Client: My target is the cytotoxic translational repressor of a toxin-antitoxin stability system from Bacteroidota: MTAEIYLGEEFKRQFKRLAKKYRSLPADFKVLLQSLEADPIQGADLGNGMHKVRMAIASKGKGKSGGARVIAYHVFATHDHLEITLLTIYDKGELANVSDSYLKSLLAGLL

My starting design is a nanobody: QVQLVESGGGLVQPGGSLRLSCAASGRVSSLFQLNWVRQPPGKGLEWVSGIFLIIDSKTYADSVEGRFTIIRDNDKKMVYLQMTSLKTEDTAVYYCAKGLDDGNVEDLDYEGQGTQVTVSS

Structure prediction before any mutation:
């Protein structure tokens, strides 16, 4: 199985904001991208093709549980090819969870 | 699928300047980092510079820092490597490559023919 990873517009917006706050964020994200290449379908299953993936923020020093969350949307383009769109990222310290309505809005903007 | 095509090489004297171009086409939204690598005559590949495209974060090998500048033009889907204060040891075939690891050429993807830079008096 091959996977191709795309970045949604809200993900890019939130990533830029968090990267100003946490200097390690670009490097932390590269670790996540390598993990997704090795294990494309990971994190808590939220339904509707979405998963919540944990990402450490090294600048925070709190491990994955105290870092960021990334919402990934999965589409099988073929039997052997998965397309993953990263819809958004949030700092666990700023926001404990995201609402169902927010997730629906991200998916609607994609579709 | 992103295709990267490099150009702009040439012959310059030591101390001279040259600007290389990398044109990106295809699914550029899946391109996270663009890198310059080079292969000196009779040697293996070495990483030169990279740009993390989400935030335009730029990194450089110690050997080129202060002399080379990576420049991005999103409108033209181009990335440039501005080289100044060129030395004979900068002579190499230069490639632009995708992949995430600064300084680790084994994990980088390049498919272009490269562009020759020759620094000679």
């Amino acid at each position: 199985m091959t996977a191709e990873i795309y970045l949604g517009e809200e993900f890019k917006r939130q990533f830029k904001r968090l990267a100003k706050k946490y200097r390690s964020l670009p490097a932390d994200f590269k670790v996540l991208l390598q993990s997704l290449e090795a294990d494309p379908i990971q994190g808590a299953d939220l339904g509707n093709g979405m998963h919540k993936v944990r990402m450490a923020i090294a600048s925070k020093g709190k491990g994955k549980s105290g870092g960021a969350r990334v919402i990934a949307y999965h589409v099988f383009a073929t039997h052997d090819h998965l397309e993953i769109t990263l819809l958004t990222i949030y700092d666990k310290g700023e926001l404990a969870n995201v609402s169902d309505s927010y997730l629906k809005s991200l998916l609607a903007g994609l579709l | 699928q992103v295709q990267l095509v490099e150009s702009g090489g040439g012959l310059v004297q030591p101390g001279g300047s040259l600007r290389l171009s990398c044109a990106a086409s295809g699914r550029v939204s899946s391109l996270f980092q663009l890198n310059w690598v080079r292969q000196p005559p009779g040697k293996g590949l070495e990483w030169v510079s990279g740009i993390f495209l989400i935030i335009d974060s730029k990194t450089y090998a110690d050997s080129v820092e202060g002399r080379f500048t990576i420049i991005r033009d999103n409108d033209k889907k181009m990335v440039y490597l501005q080289m100044t204060s060129l030395k004979t040891e900068d002579t190499a075939v230069y490639y632009c490559a995708k992949g995430l690891d600064d300084g680790n050429v084994e994990d980088l993807d390049y498919e272009g023919q490269g562009t020759q830079v020759t620094v000679s008096s």

How does it sit?

Consultant: The structures and binding changes here all come from computation, with nothing measured. Numbering runs sequentially along each chain, without an antibody scheme.

Along the target's strands, the binder's Arg27 forms salt bridges with Glu4 and Glu83 and hydrogen-bonds to Tyr6, which binder Ser30 also touches. The binder's Phe32, Phe52, Ile54, Ile55 and Leu100 cover a largely hydrophobic target surface that includes Ile5, Leu7, Phe15, Pro26, Phe29 and Leu33. Binder Gln33 and Asp102 make polar contacts with target Lys30.

Client: Take that as the reference until a round betters it. With S29R, is binding tightened or loosened?

Consultant: Neither, the predictions suggest. Ser29 only grazes target Tyr6 and Leu7, and arginine finds no lasting partner. The reference stays.

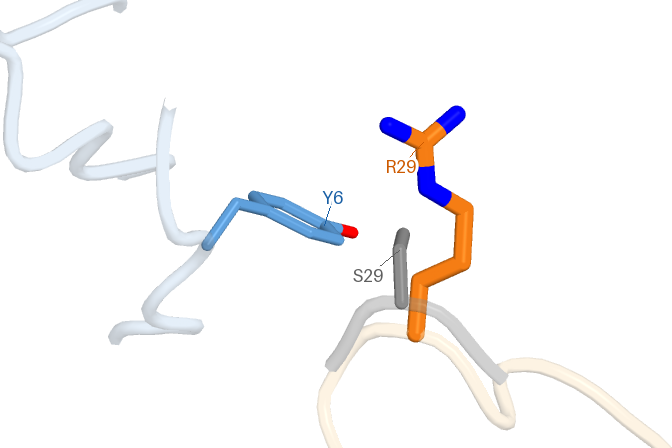
S29R near target Tyr6, with the old side chain gray, the new one orange and target residues blue. Throughout, dashed lines are the polar contacts of just the one model drawn; the description keeps to bonds found in a majority of the models.

Client: Is binding enhanced by R27N?

Consultant: No, it is predicted to diminish. The variant has no reliable pose, but short, neutral asparagine presumably cannot replace arginine's salt bridges to target Glu4 and Glu83.

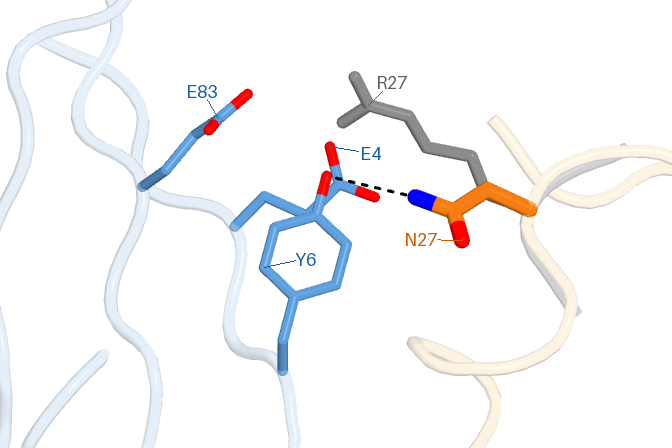
R27N with target Glu4, Tyr6 and Glu83.

Client: Assume L100I is introduced. Is binding predicted to drop?

Consultant: Yes, predicted to drop. Leu100 rests against target Lys30 and Leu33. Isoleucine branches closer to the backbone and may fit that helix less well, though its placement is uncertain.

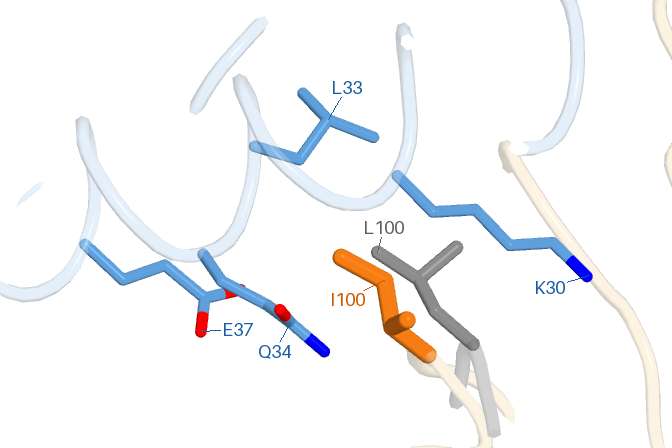
L100I with target Lys30, Leu33, Gln34 and Glu37.

Client: Is F52W an upgrade?

Consultant: No, a predicted downgrade. Phe52 nestles among target Phe15, Pro26 and Lys30. The larger tryptophan may crowd them, but there is no trustworthy structure to confirm it.

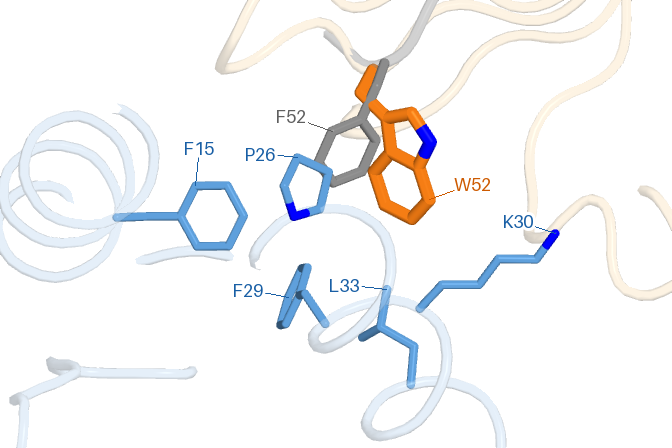
F52W with target Phe15, Pro26, Phe29, Lys30 and Leu33.

Client: Does S30V tighten or loosen binding?

Consultant: Seemingly neither, as modelled. Ser30 lies against target Tyr6, and valine may be small enough to be tolerated, though its pose is unresolved. Serine stays.

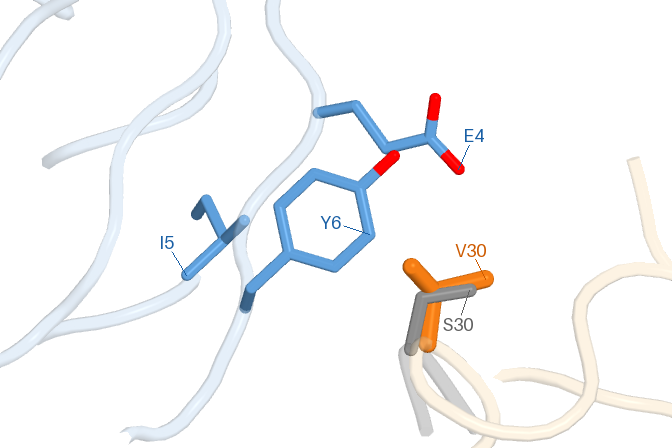
S30V laid onto the earlier design's pose, with target Glu4, Ile5 and Tyr6.

Client: Does the R27K variant enhance binding?

Consultant: No, predicted binding is essentially unaltered. Lysine keeps the contacts with target Tyr6 and the salt bridge to Glu83, losing the one to Glu4. Set beside asparagine, this suggests that a long, positive side chain is what counts. The reference keeps arginine.

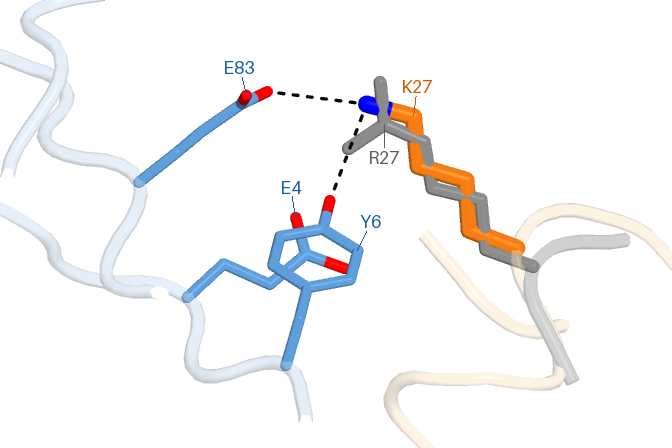
R27K with target Glu4, Tyr6 and Glu83.

Client: Suppose S30Y goes in. Is binding expected to fall?

Consultant: Yes, expected to fall. Its geometry is uncertain, but an aromatic ring may be too bulky for the spot serine occupies beside target Tyr6.

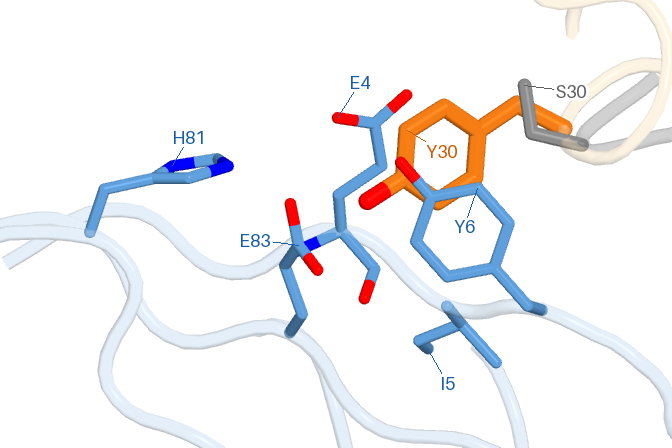
S30Y laid onto the earlier design's pose, with target Glu4, Ile5, Tyr6, His81 and Glu83.

Client: Would S29G be an upgrade?

Consultant: Yes, a predicted upgrade, and the new reference. Like serine, glycine only brushes the target. However, binder Ser30 now touches target Glu4, and binder Leu100 gains a backbone hydrogen bond to target Lys30. Glycine's flexibility may let the binder settle more snugly.

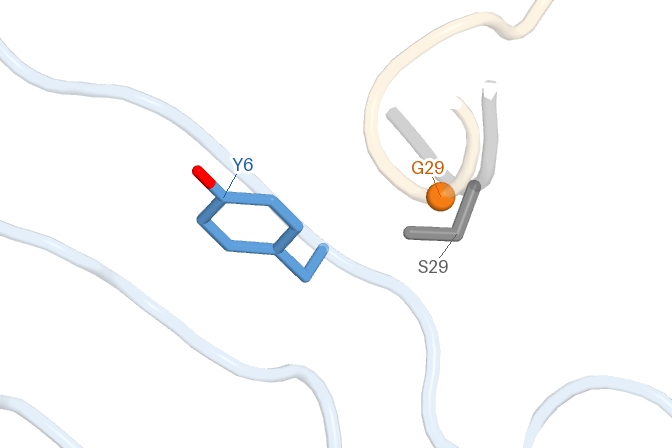
S29G beside target Tyr6.

Client: With I54V/D102A, is binding tighter or looser?

Consultant: Looser, by the look of the prediction. Ile54 contacts target Leu7, Phe15 and Phe29, while Asp102 only skims target Lys30 in this reference. Trimming the hydrophobic contact could be costly, but with paired replacements and no dependable pose, neither can be singled out.

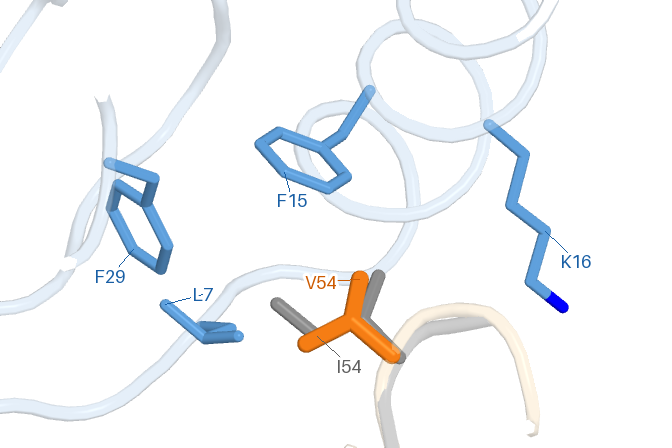
I54V with target Leu7, Phe15, Lys16 and Phe29.

Client: Is binding enhanced by F32L?

Consultant: Yes, predicted to be enhanced, so it joins S29G in the reference. Leucine keeps target Leu7 and Leu33 but releases Ile5. Binder Phe52 trades target Phe15 for Leu33, binder Ile54 trades target Phe29 for Phe11 and Lys12, and binder Leu100 stops leaning on target Lys30. The smaller side chain may help its neighbours repack.

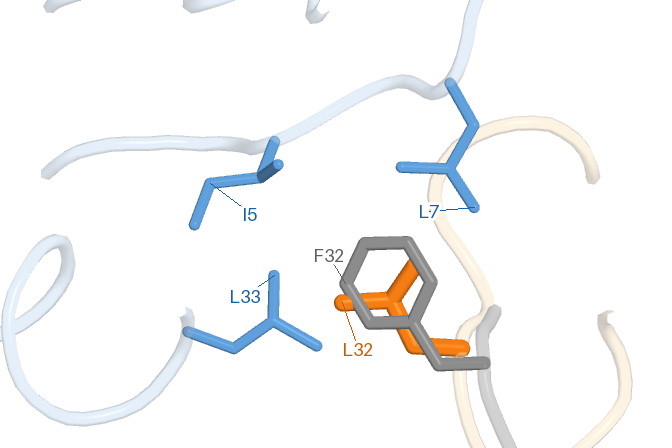
F32L with target Ile5, Leu7 and Leu33.

Client: If G29W is introduced, is binding predicted to drop?

Consultant: Yes, predicted to drop steeply. Gly29 hardly reaches target Tyr6, and tryptophan cannot be placed reliably. Since flexible arginine is tolerated in the starting design, rigid bulk may be the trouble, on top of losing glycine.

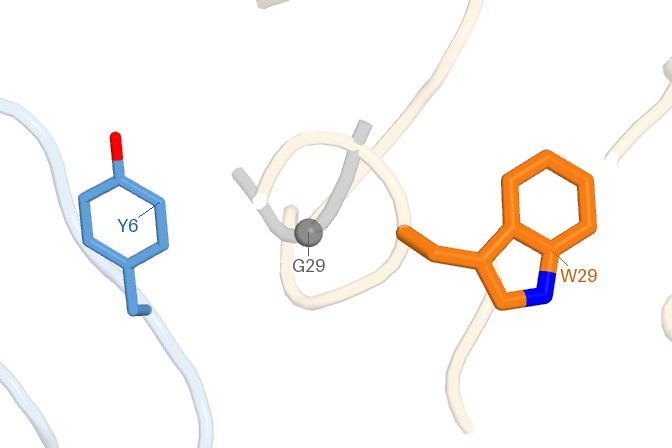
G29W beside target Tyr6.

Client: Is R27F/I55Q an upgrade?

Consultant: No, a large predicted downgrade, with no clear pose. Phenylalanine cannot form Arg27's salt bridges to target Glu4 and Glu83, and glutamine puts a polar group where Ile55 meets target Phe15 and Pro26. Either or both could be responsible.

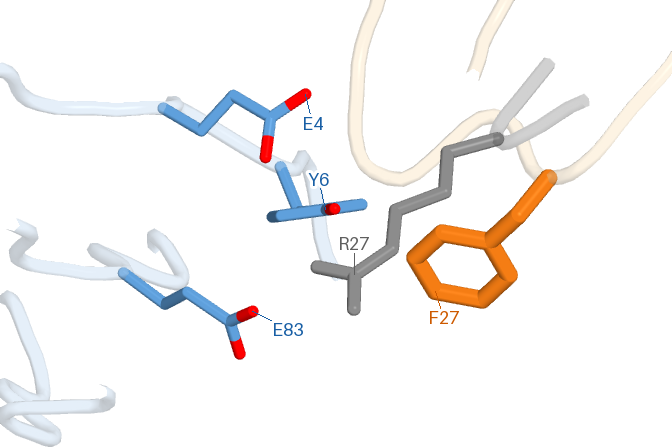
R27F laid onto the earlier design's pose, with target Glu4, Tyr6 and Glu83.

Client: Does I54V/L100Y tighten binding or loosen it?

Consultant: It loosens it, as computed. Val54 holds target Leu7 and Phe15 but loses Phe11 and Lys12. Tyr100 keeps leucine's contact with target Leu33 and adds Glu37. Binder Phe52 also shifts from target Leu33 to Phe15. The losses may outweigh the gains, though neither replacement is isolated.

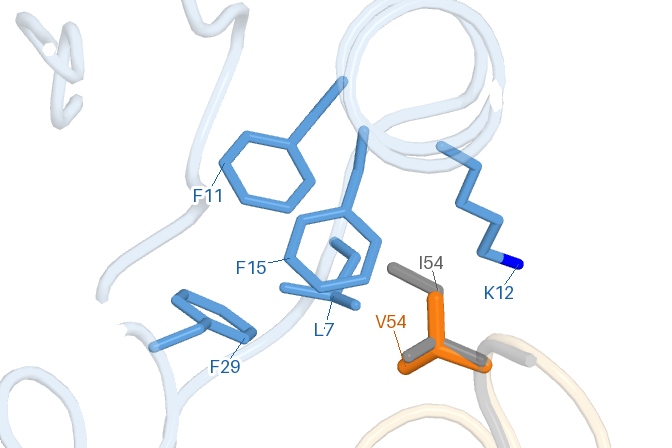
I54V with target Leu7, Phe11, Lys12, Phe15 and Phe29.

Client: Does R27I enhance binding?

Consultant: No, predicted binding is greatly diminished. The pose is uncertain, but isoleucine offers no charge for target Glu4 and Glu83 and no side-chain hydrogen bond for Tyr6. That again points to a need for positive charge.

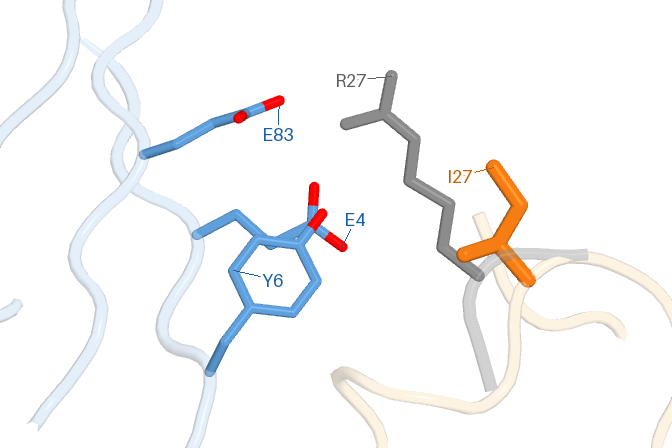
R27I with target Glu4, Tyr6 and Glu83.

Client: Assume F52L/L100Y is introduced. Is binding predicted to drop?

Consultant: No, it is predicted to rise sharply, and both replacements enter the reference. Leu52 retains target Pro26, Phe29 and Lys30 while giving up Leu33. Where Leu100 lies against only target Leu33, Tyr100 spans Lys30, Leu33, Gln34 and Glu37. Binder Leu32 picks up target Ile5 and binder Ser57 reaches target Pro26, although binder Ser30 lets go of target Glu4.

A smaller residue at 52 may give tyrosine room to lie along the helix. Since L100Y also appears in a losing pair, the credit belongs to the combination.

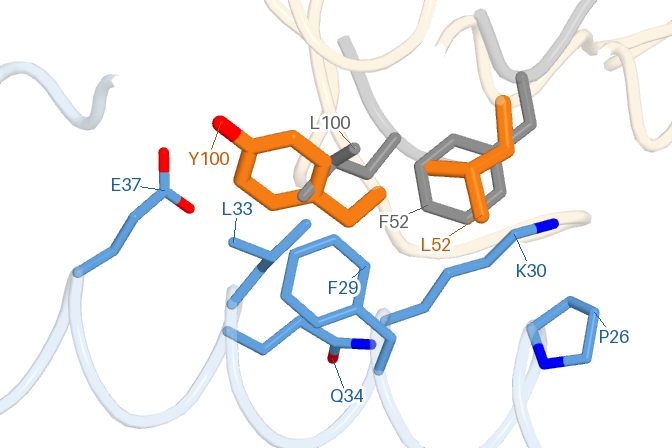
F52L/L100Y with target Pro26, Phe29, Lys30, Leu33, Gln34 and Glu37.

Client: Is Q33E an upgrade?

Consultant: No, a severe predicted downgrade. Gln33's hydrogen bond to target Lys30 becomes a salt bridge, but binder Asp102 loses its own bridge to that lysine, and binder Leu52 no longer rests on it. Binder Asp101 also loses target Gln34. The two acids may compete for one lysine, so the new bridge could cost more than it brings.

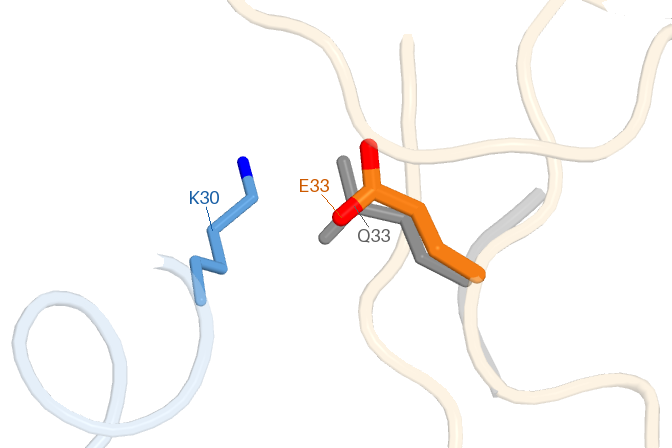
Q33E with target Lys30.

Client: Which design comes out best overall?

Consultant: The one carrying S29G/F32L/F52L/L100Y, predicted to bind far better than the start, with a confidently modelled interface: QVQLVESGGGLVQPGGSLRLSCAASGRVGSLLQLNWVRQPPGKGLEWVSGILLIIDSKTYADSVEGRFTIIRDNDKKMVYLQMTSLKTEDTAVYYCAKGYDDGNVEDLDYEGQGTQVTVSS

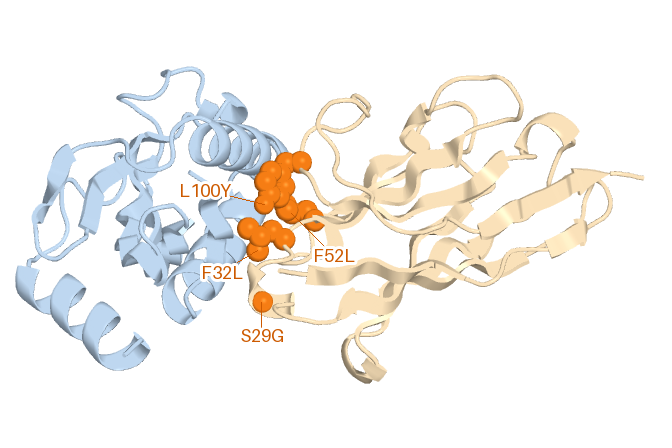
The whole final complex, with the target pale blue, the binder pale orange and the side chains that differ from the start as orange spheres.

Client: So what does this target want from a binder?

Consultant: The predictions favor a long, positive side chain at binder position 27, arginine or lysine, facing the target's acidic strand residues. Nearby, they favor glycine at 29 and something small at 30.

Over the hydrophobic surface, they favor binder Leu32, with Ile54 and Ile55 retained, although those isoleucines are only ever changed alongside another replacement. Along the target helix from Pro26 to Glu37, they favor binder Leu52 and Tyr100 together, with neutral Gln33 and acidic Asp102 sharing target Lys30.

On the binder, they argue against removing the charge at 27, large aromatic rings at 29 or 30, tryptophan at 52, isoleucine at 100 and a competing acid at 33.